Designing a minibinder against a contractile injection system tube protein

The binder covers a patch of β-strands and adjoining loops on its target, a contractile injection system tube protein N-terminal domain-containing protein from a Planctomycetota bacterium. Leucine and valine side chains lie among charged and polar ones on this surface. Every statement about binding here rests on a prediction, and the structures too are computed rather than measured.

Target sequence: MQENLNELVKAELTHLDTLETVTVDWNPNKYTVSKRRQLTAAGMRGASPAPCEEHFSTQLFLDSTRRAPQERNLRELAQKLEGWMDADSAAGLPPRIVFLWGPFRFAGYIEQLDEEWVRFDPDGTPVRGFIQLQMRG

Starting binder, 74 residues: MIFRVKGLKNEKLLVEIESDDGIETVEIDLKDYIDEAARNFKELLIKVLSKKFPGYKYRLLKYTGGMFEFEATN

Backbone model:
Amino acid sequence: MQENLNELVKAELTHLDTLETVTVDWNPNKYTVSKRRQLTAAGMRGASPAPCEEHFSTQLFLDSTRRAPQERNLRELAQKLEGWMDADSAAGLPPRIVFLWGPFRFAGYIEQLDEEWVRFDPDGTPVRGFIQLQMRG
Amino acid sequence: MIFRVKGLKNEKLLVEIESDDGIETVEIDLKDYIDEAARNFKELLIKVLSKKFPGYKYRLLKYTGGMFEFEATN
Repeated sequence: MQENLNELVKAELTHLDTLETVTVDWNPNKYTVSKRRQLTAAGMRGASPAPCEEHFSTQLFLDSTRRAPQERNLRELAQKLEGWMDADSAAGLPPRIVFLWGPFRFAGYIEQLDEEWVRFDPDGTPVRGFIQLQMRG
Repeated sequence: MIFRVKGLKNEKLLVEIESDDGIETVEIDLKDYIDEAARNFKELLIKVLSKKFPGYKYRLLKYTGGMFEFEATN
């Protein structure tokens, strides 16, 4: 099962209910994992500490300039990710998403997407840009 | 054998297993495996299948819109 060890492993986002997967065009140059524990009166009296809150952020770089024409409009990809933020159940919870990149994984909810488009086809279609991704564990 | 993996709500996997004897369907809870280390989601699914159905080598044949199709050989 071991393949070419020099092959580039690309970061992916996968919707854990549908298994739809979005792969970045360029790997991030950094990501941030934050852990925070807030003490409560119950946790201070108990034997075990309160659970940690985990957050993950990174920048997704997208470049569709070499994709087939029907896949060039990066706003469509961004709208798909925006849709992944929406609750689709009576409980009001959005789906869990997993970010996978090599040995690293972070599963949680998308909290924020900030889109910046920097290159456009002549008809105004965005074909290069960034999405700032923030997720909560 | 052919294993077709699709997603269901609440992080369940629907696995269709096609063999010479026919088609069998199994439901697996993905939450039990999400903490496994994997390079990408395909490899995570292979780990899930290997643990639930040991004794096979799995190779991805096709991915289409959230459906993963694997060949299982022994």

In the starting model, binder Phe41 rests against target Thr14, Leu16, Leu19, Val98 and Leu100. Binder Glu11, Leu30 and Ile34 also cover target Leu16, while binder Leu13 and Phe68 cover target Leu19. The binder's backbone forms hydrogen bonds with target Glu12, Asp17, Gly102 and Arg105. All mutations are in the binder, and each variant is made from the current lead, which at first is the starting design.

E11M replaces a strand glutamate that lies against target Leu16 and Arg96, forms a salt bridge with that arginine and makes a backbone hydrogen bond to target Asp17. This variant is predicted to be a far weaker binder than the current lead. No reliable bound arrangement emerges. Methionine keeps a long side chain but has no charge, so loss of the salt bridge is a likely cause.

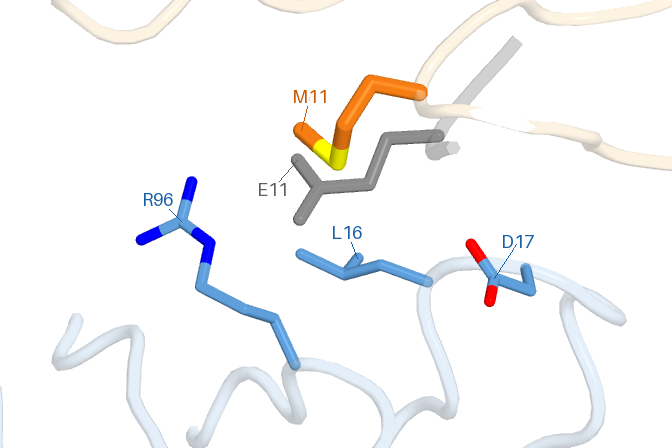
E11M overlaid on the earlier design's pose, with the old side chain gray, the new one orange and target Leu16, Asp17 and Arg96 blue. Each close-up shows one of several predicted models, with close polar atoms joined by dashes; the text follows the consensus of the predictions, so the two can differ.

E36Y and A37P change neighbouring loop residues that only graze target Arg105. All told, the variant is predicted to bind more strongly, and it becomes the current lead. Tyr36 makes a backbone hydrogen bond to that arginine, while Pro37 stays at the margin. Proline restricts backbone motion and may hold the loop in a useful shape, though this variant cannot separate the two mutations.

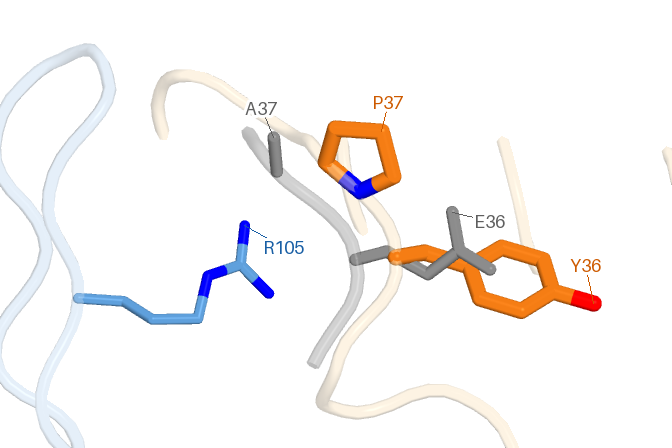
E36Y and A37P beside target Arg105.

L13R, A38G, L44K and G65A come together. Leu13 sits against target Leu19, Ala38 has a backbone hydrogen bond to target Arg105, and Leu44 and Gly65 skim target Arg105 and Glu20, respectively. The predicted affinity comes out far behind that of the current lead, and the binder cannot be placed with confidence. A charge beside the target's leucine or a more flexible loop could be responsible, but neither is tested alone.

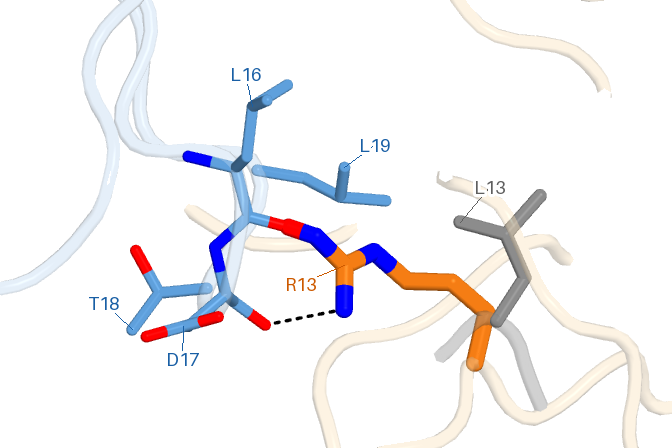
L13R with target Leu16, Asp17, Thr18 and Leu19.

F68I exchanges a strand phenylalanine resting on target Leu19 for a smaller, branched residue. With F68I, the modelled complex seems much more loosely bound. Ile68 still meets that leucine, but binder Ala38 and Arg39 lose their backbone hydrogen bonds to target Arg105 and Gly102. Binder Asp35 gains one to the arginine, and binder Tyr63 changes how it bonds to target Thr21. Hydrophobic contact alone is apparently insufficient here, and the altered shape may shift how the binder sits.

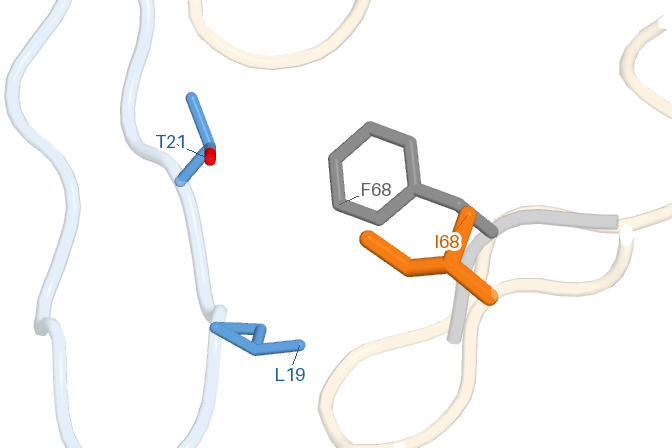
F68I with target Leu19 and Thr21.

K9P replaces a lysine at the end of the first strand that brushes target Asp17, Asp88 and Ala90. The variant outperforms the current lead in predicted binding, so K9P is carried forward with E36Y and A37P. Pro9 only brushes target Asp17, and binder Arg39 loses its packing against target Gly102. These contacts do not explain the gain. Proline may steady the neighbouring binder backbone, which bonds to target Asp17.

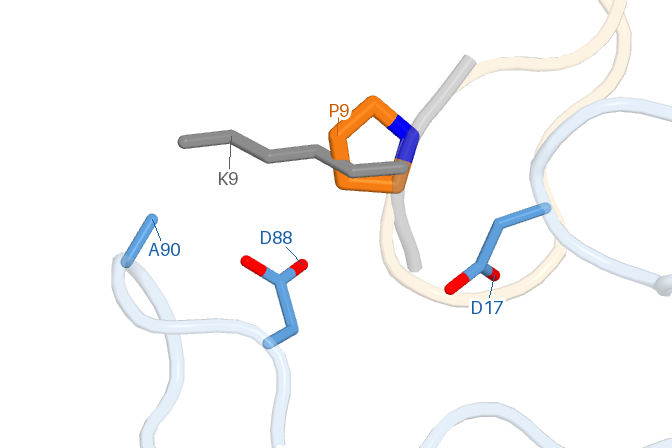
K9P with target Asp17, Asp88 and Ala90.

I34Y and L44E alter a loop and the helix. Ile34 covers target Leu16 and has a backbone hydrogen bond to target Arg105, which Leu44 scarcely reaches. Modelled with the target, this variant is a much weaker binder. Glu44 forms a salt bridge with the arginine, but Tyr34 loses both of the isoleucine's interactions, and binder Tyr36 and Arg39 lose their backbone bonds to the target. The bulkier ring probably displaces the loop, at a cost that the new salt bridge does not repay.

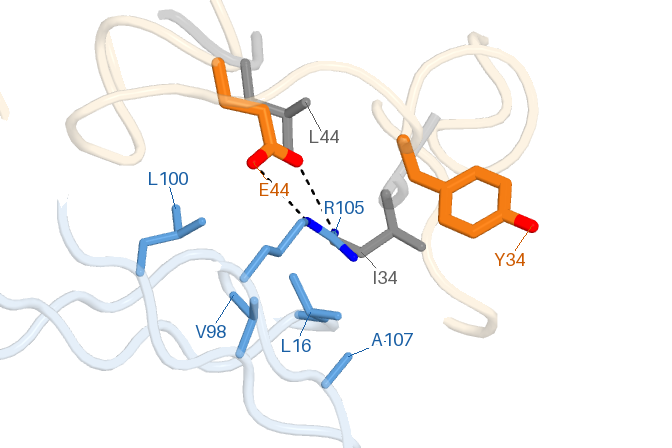
I34Y and L44E with target Leu16, Val98, Leu100, Arg105 and Ala107.

Another variant combines E11F, A38Q, F41Y and K42A. Glu11 pairs with target Arg96, Ala38 bonds through its backbone to target Arg105, and Lys42 grazes target Glu3. Phe41 lies against target Thr14, Leu16, Leu19 and Leu100, with a backbone bond to target Glu12. The variant is expected to be a far weaker binder than the current lead, and it yields no dependable complex. Removing the salt bridge and bringing a hydroxyl into a largely nonpolar site are both plausible causes.

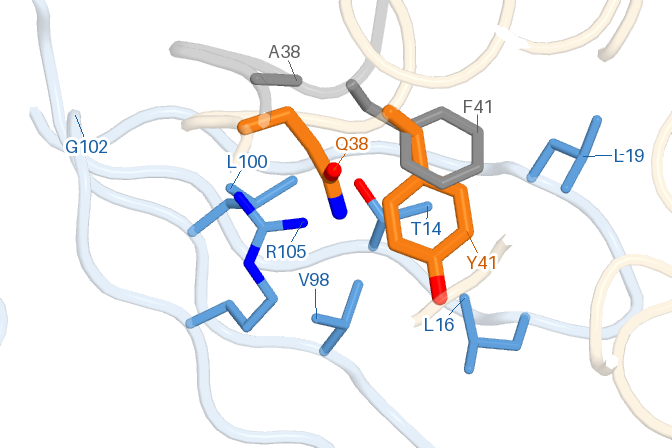
F41Y and A38Q overlaid on the earlier design's pose, with target residues including Thr14, Leu16, Leu19, Leu100 and Arg105.

E11L, L13Q, D35H and A38V change the partner of target Arg96, a leucine covering target Leu19, and two loop residues by target Arg105, which Asp35 grazes and Ala38 bonds through its backbone. Overall, the variant is computed to bind far more weakly. Its position on the target is uncertain, so new contacts cannot be assigned. As with E11M, losing the glutamate's charge may be enough, although the other mutations could contribute.

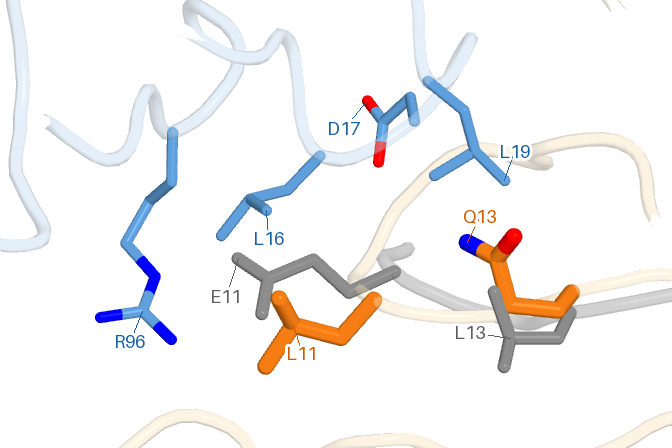
E11L and L13Q overlaid on the earlier design's pose, with target Leu16, Asp17, Leu19 and Arg96.

D35N and F41M replace the aspartate near target Arg105 and the ring that spans target Thr14, Leu16, Leu19 and Leu100. Predicted affinity comes out about even with the current lead, which is retained. Asn35 remains peripheral. Met41 keeps the backbone bond to target Glu12 and the contact with target Thr14 but loses the leucines, while binder Arg39 regains packing against target Gly102. A flexible nonpolar side chain can apparently stand in for the ring, at least alongside D35N.

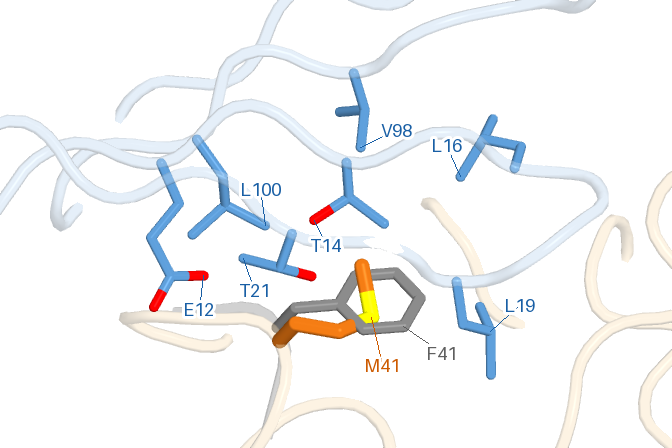
F41M with target residues including Glu12, Thr14, Leu16, Leu19 and Leu100.

Y36E restores the original glutamate in place of a tyrosine whose backbone bonds to target Arg105. With Y36E, the modelled complex seems about as tightly bound, and the current lead keeps Tyr36. Glu36 makes the same backbone bond, so the aromatic ring appears dispensable. This points to Pro37 as the likelier source of the earlier gain from E36Y and A37P.

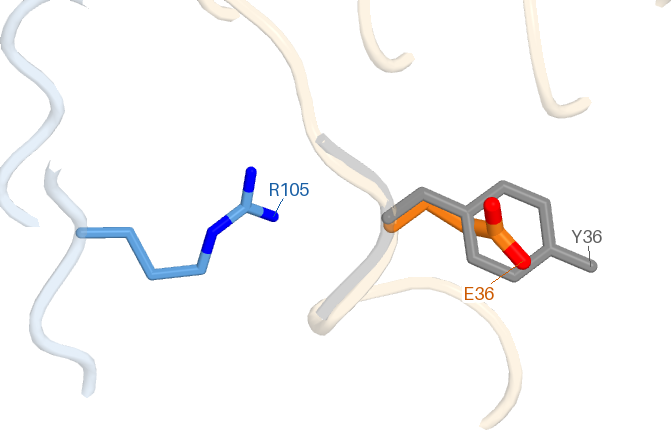
Y36E beside target Arg105.

N40S shortens a loop residue in faint contact with target Glu12 and Leu100. The variant roughly matches the current lead in predicted binding and is not adopted. Ser40 has the same faint contacts, while binder Arg39 loses its packing against target Val9 and its backbone bond to target Gly102. Those interactions therefore seem to contribute little.

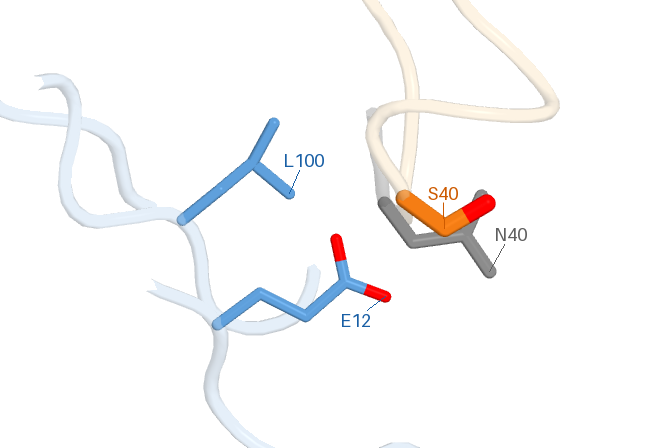
N40S with target Glu12 and Leu100.

K42S, V48I, F68R and T73Q alter the helix and the fifth strand. Phe68 rests on target Leu19, Lys42 grazes target Glu3, and Val48 and Thr73 have no lasting target contact. In the modelled complex this variant is a stronger binder, and all four mutations enter the current lead. Arg68 forms hydrogen bonds with the backbone of target Leu19 and with target Thr21. The other three new residues make no consistent contact, and binder Arg39 loses its bond to target Gly102. Arginine's long reach to polar groups, which isoleucine cannot offer, is the likeliest explanation, but F68R is not tested alone.

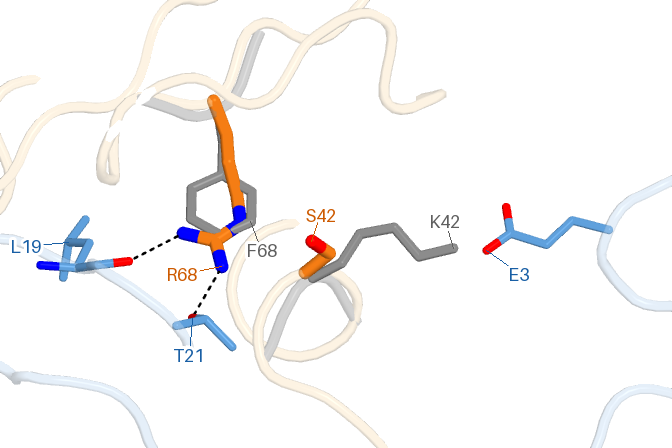
F68R and K42S with target Glu3, Leu19 and Thr21.

L8M, Y36D, A38D and N40Y are made together. Leu8 and Tyr36 have backbone bonds to target Asp17 and Arg105, respectively. Ala38 now just skims target Leu100 and Gly102, and Asn40 skims target Glu12 and Leu100. The variant is predicted to be a far weaker binder than the current lead, with no trustworthy docking. Two added negative charges and a bulky ring may disturb the loop, though the cause cannot be pinned to one mutation.

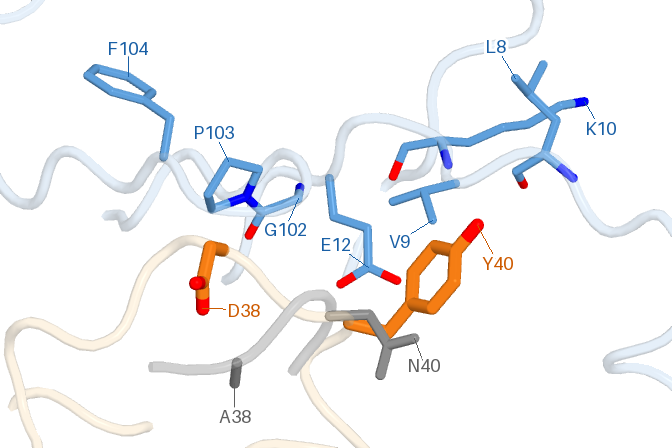
N40Y and A38D overlaid on the earlier design's pose, with target residues including Val9, Glu12, Gly102 and Phe104.

D35M puts a nonpolar side chain in place of the loop aspartate that scarcely reaches target Arg105. On balance, the variant is expected to bind no differently, and Asp35 stays. Met35 lies against the arginine, but an extra contact at this probably exposed edge seems to add little. Together with the variant containing D35N, this suggests a tolerant position.

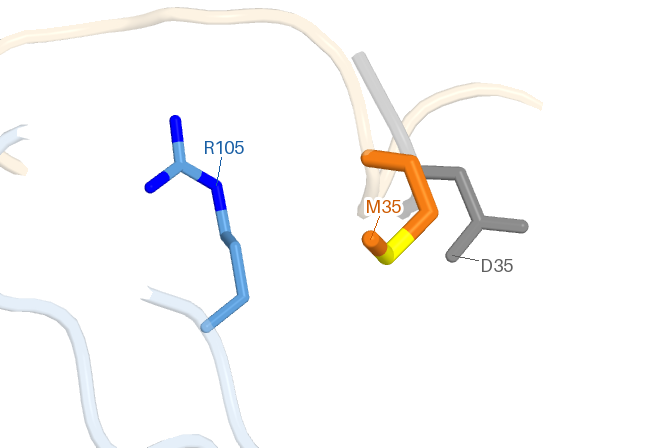
D35M beside target Arg105.

L8P, I34V, R39T and F41L all change interface residues. Leu8 pairs backbone to backbone with target Asp17, Ile34 contacts target Leu16 and Arg105, and Arg39 rests on target Val9. Phe41 contacts target Glu12, Thr14, Leu16 and Leu19. Computed affinity falls far behind that of the current lead, and no convincing bound structure appears. Proline lacks the amide hydrogen used in strand pairing, and the smaller side chains may leave the target's leucines poorly covered. Either effect could matter.

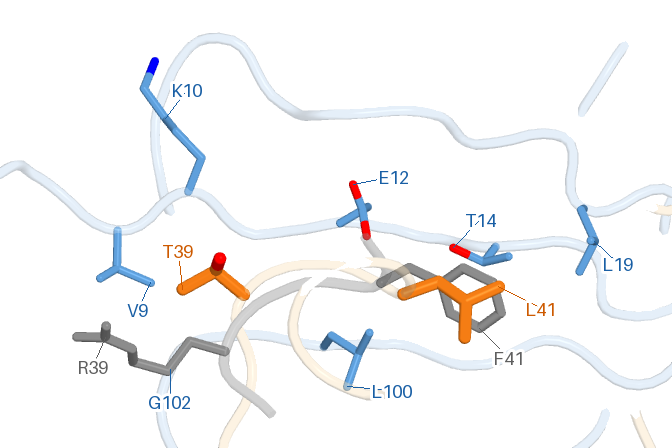
F41L and R39T with target residues including Val9, Glu12, Thr14, Leu19 and Leu100.

L8V, Y36F, G66T and R68K replace the residues whose backbones bond to target Asp17 and Arg105, a loop glycine close to target Thr18, Leu19 and Glu20, and the arginine bonded to target Leu19 and Thr21. With these mutations, the predicted complex seems far more loosely bound, and its geometry is unresolved. Lysine may fail to reproduce arginine's hydrogen bonds, or threonine may crowd a turn suited to glycine, but the effects cannot be separated.

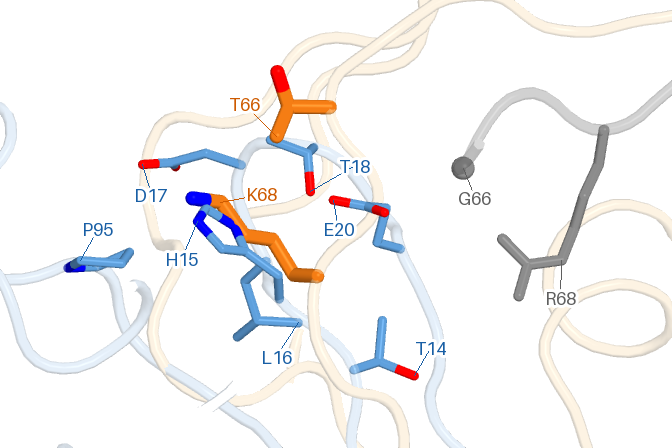
R68K and G66T overlaid on the earlier design's pose, with target residues including Leu16, Asp17, Thr18 and Glu20.

The best design overall carries K9P, E36Y, A37P, K42S, V48I, F68R and T73Q. It is predicted to bind far more strongly than the starting design, and its interface is modelled with confidence.

Final binder: MIFRVKGLPNEKLLVEIESDDGIETVEIDLKDYIDYPARNFSELLIKILSKKFPGYKYRLLKYTGGMREFEAQN

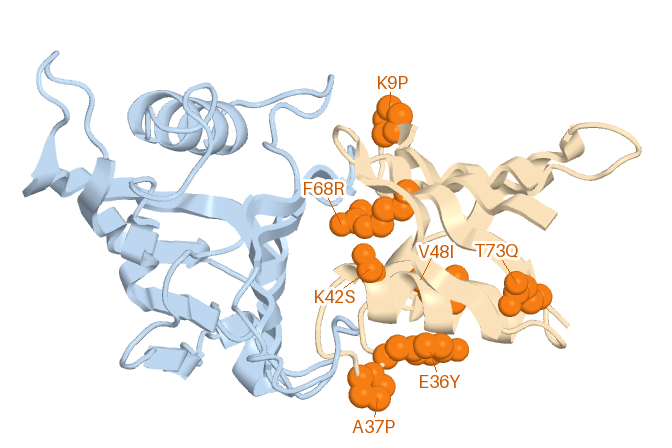
The whole final complex, with the target pale blue, the binder pale orange and the side chains that differ from the start as orange spheres.

The predictions favor a binder that covers target Leu16 and Leu19 with nonpolar side chains, supplied here by Leu13, Leu30, Ile34 and Phe41, with methionine apparently acceptable at binder position 41. Around that patch they favor binder Glu11 paired with target Arg96, and hydrogen bonds from binder Tyr63 to target Thr21 and from binder Arg68 to target Leu19 and Thr21. Backbone bonds join binder positions 8, 10 and 11 to target Asp17, and positions 34 and 36 to target Arg105. Proline is favored nearby at binder position 9 and probably at 37, while positions 35, 36 and 40 accept some variation.

The clearest things to avoid, each predicted to be costly on its own, are methionine in place of binder Glu11 and isoleucine at binder position 68. Combined mutations argue more tentatively against a polar residue at binder position 13, a bulky ring at 34 and replacement of Ala38. In these models, an added contact with target Arg105 is no substitute for keeping the hydrophobic patch covered and the neighbouring loop in place.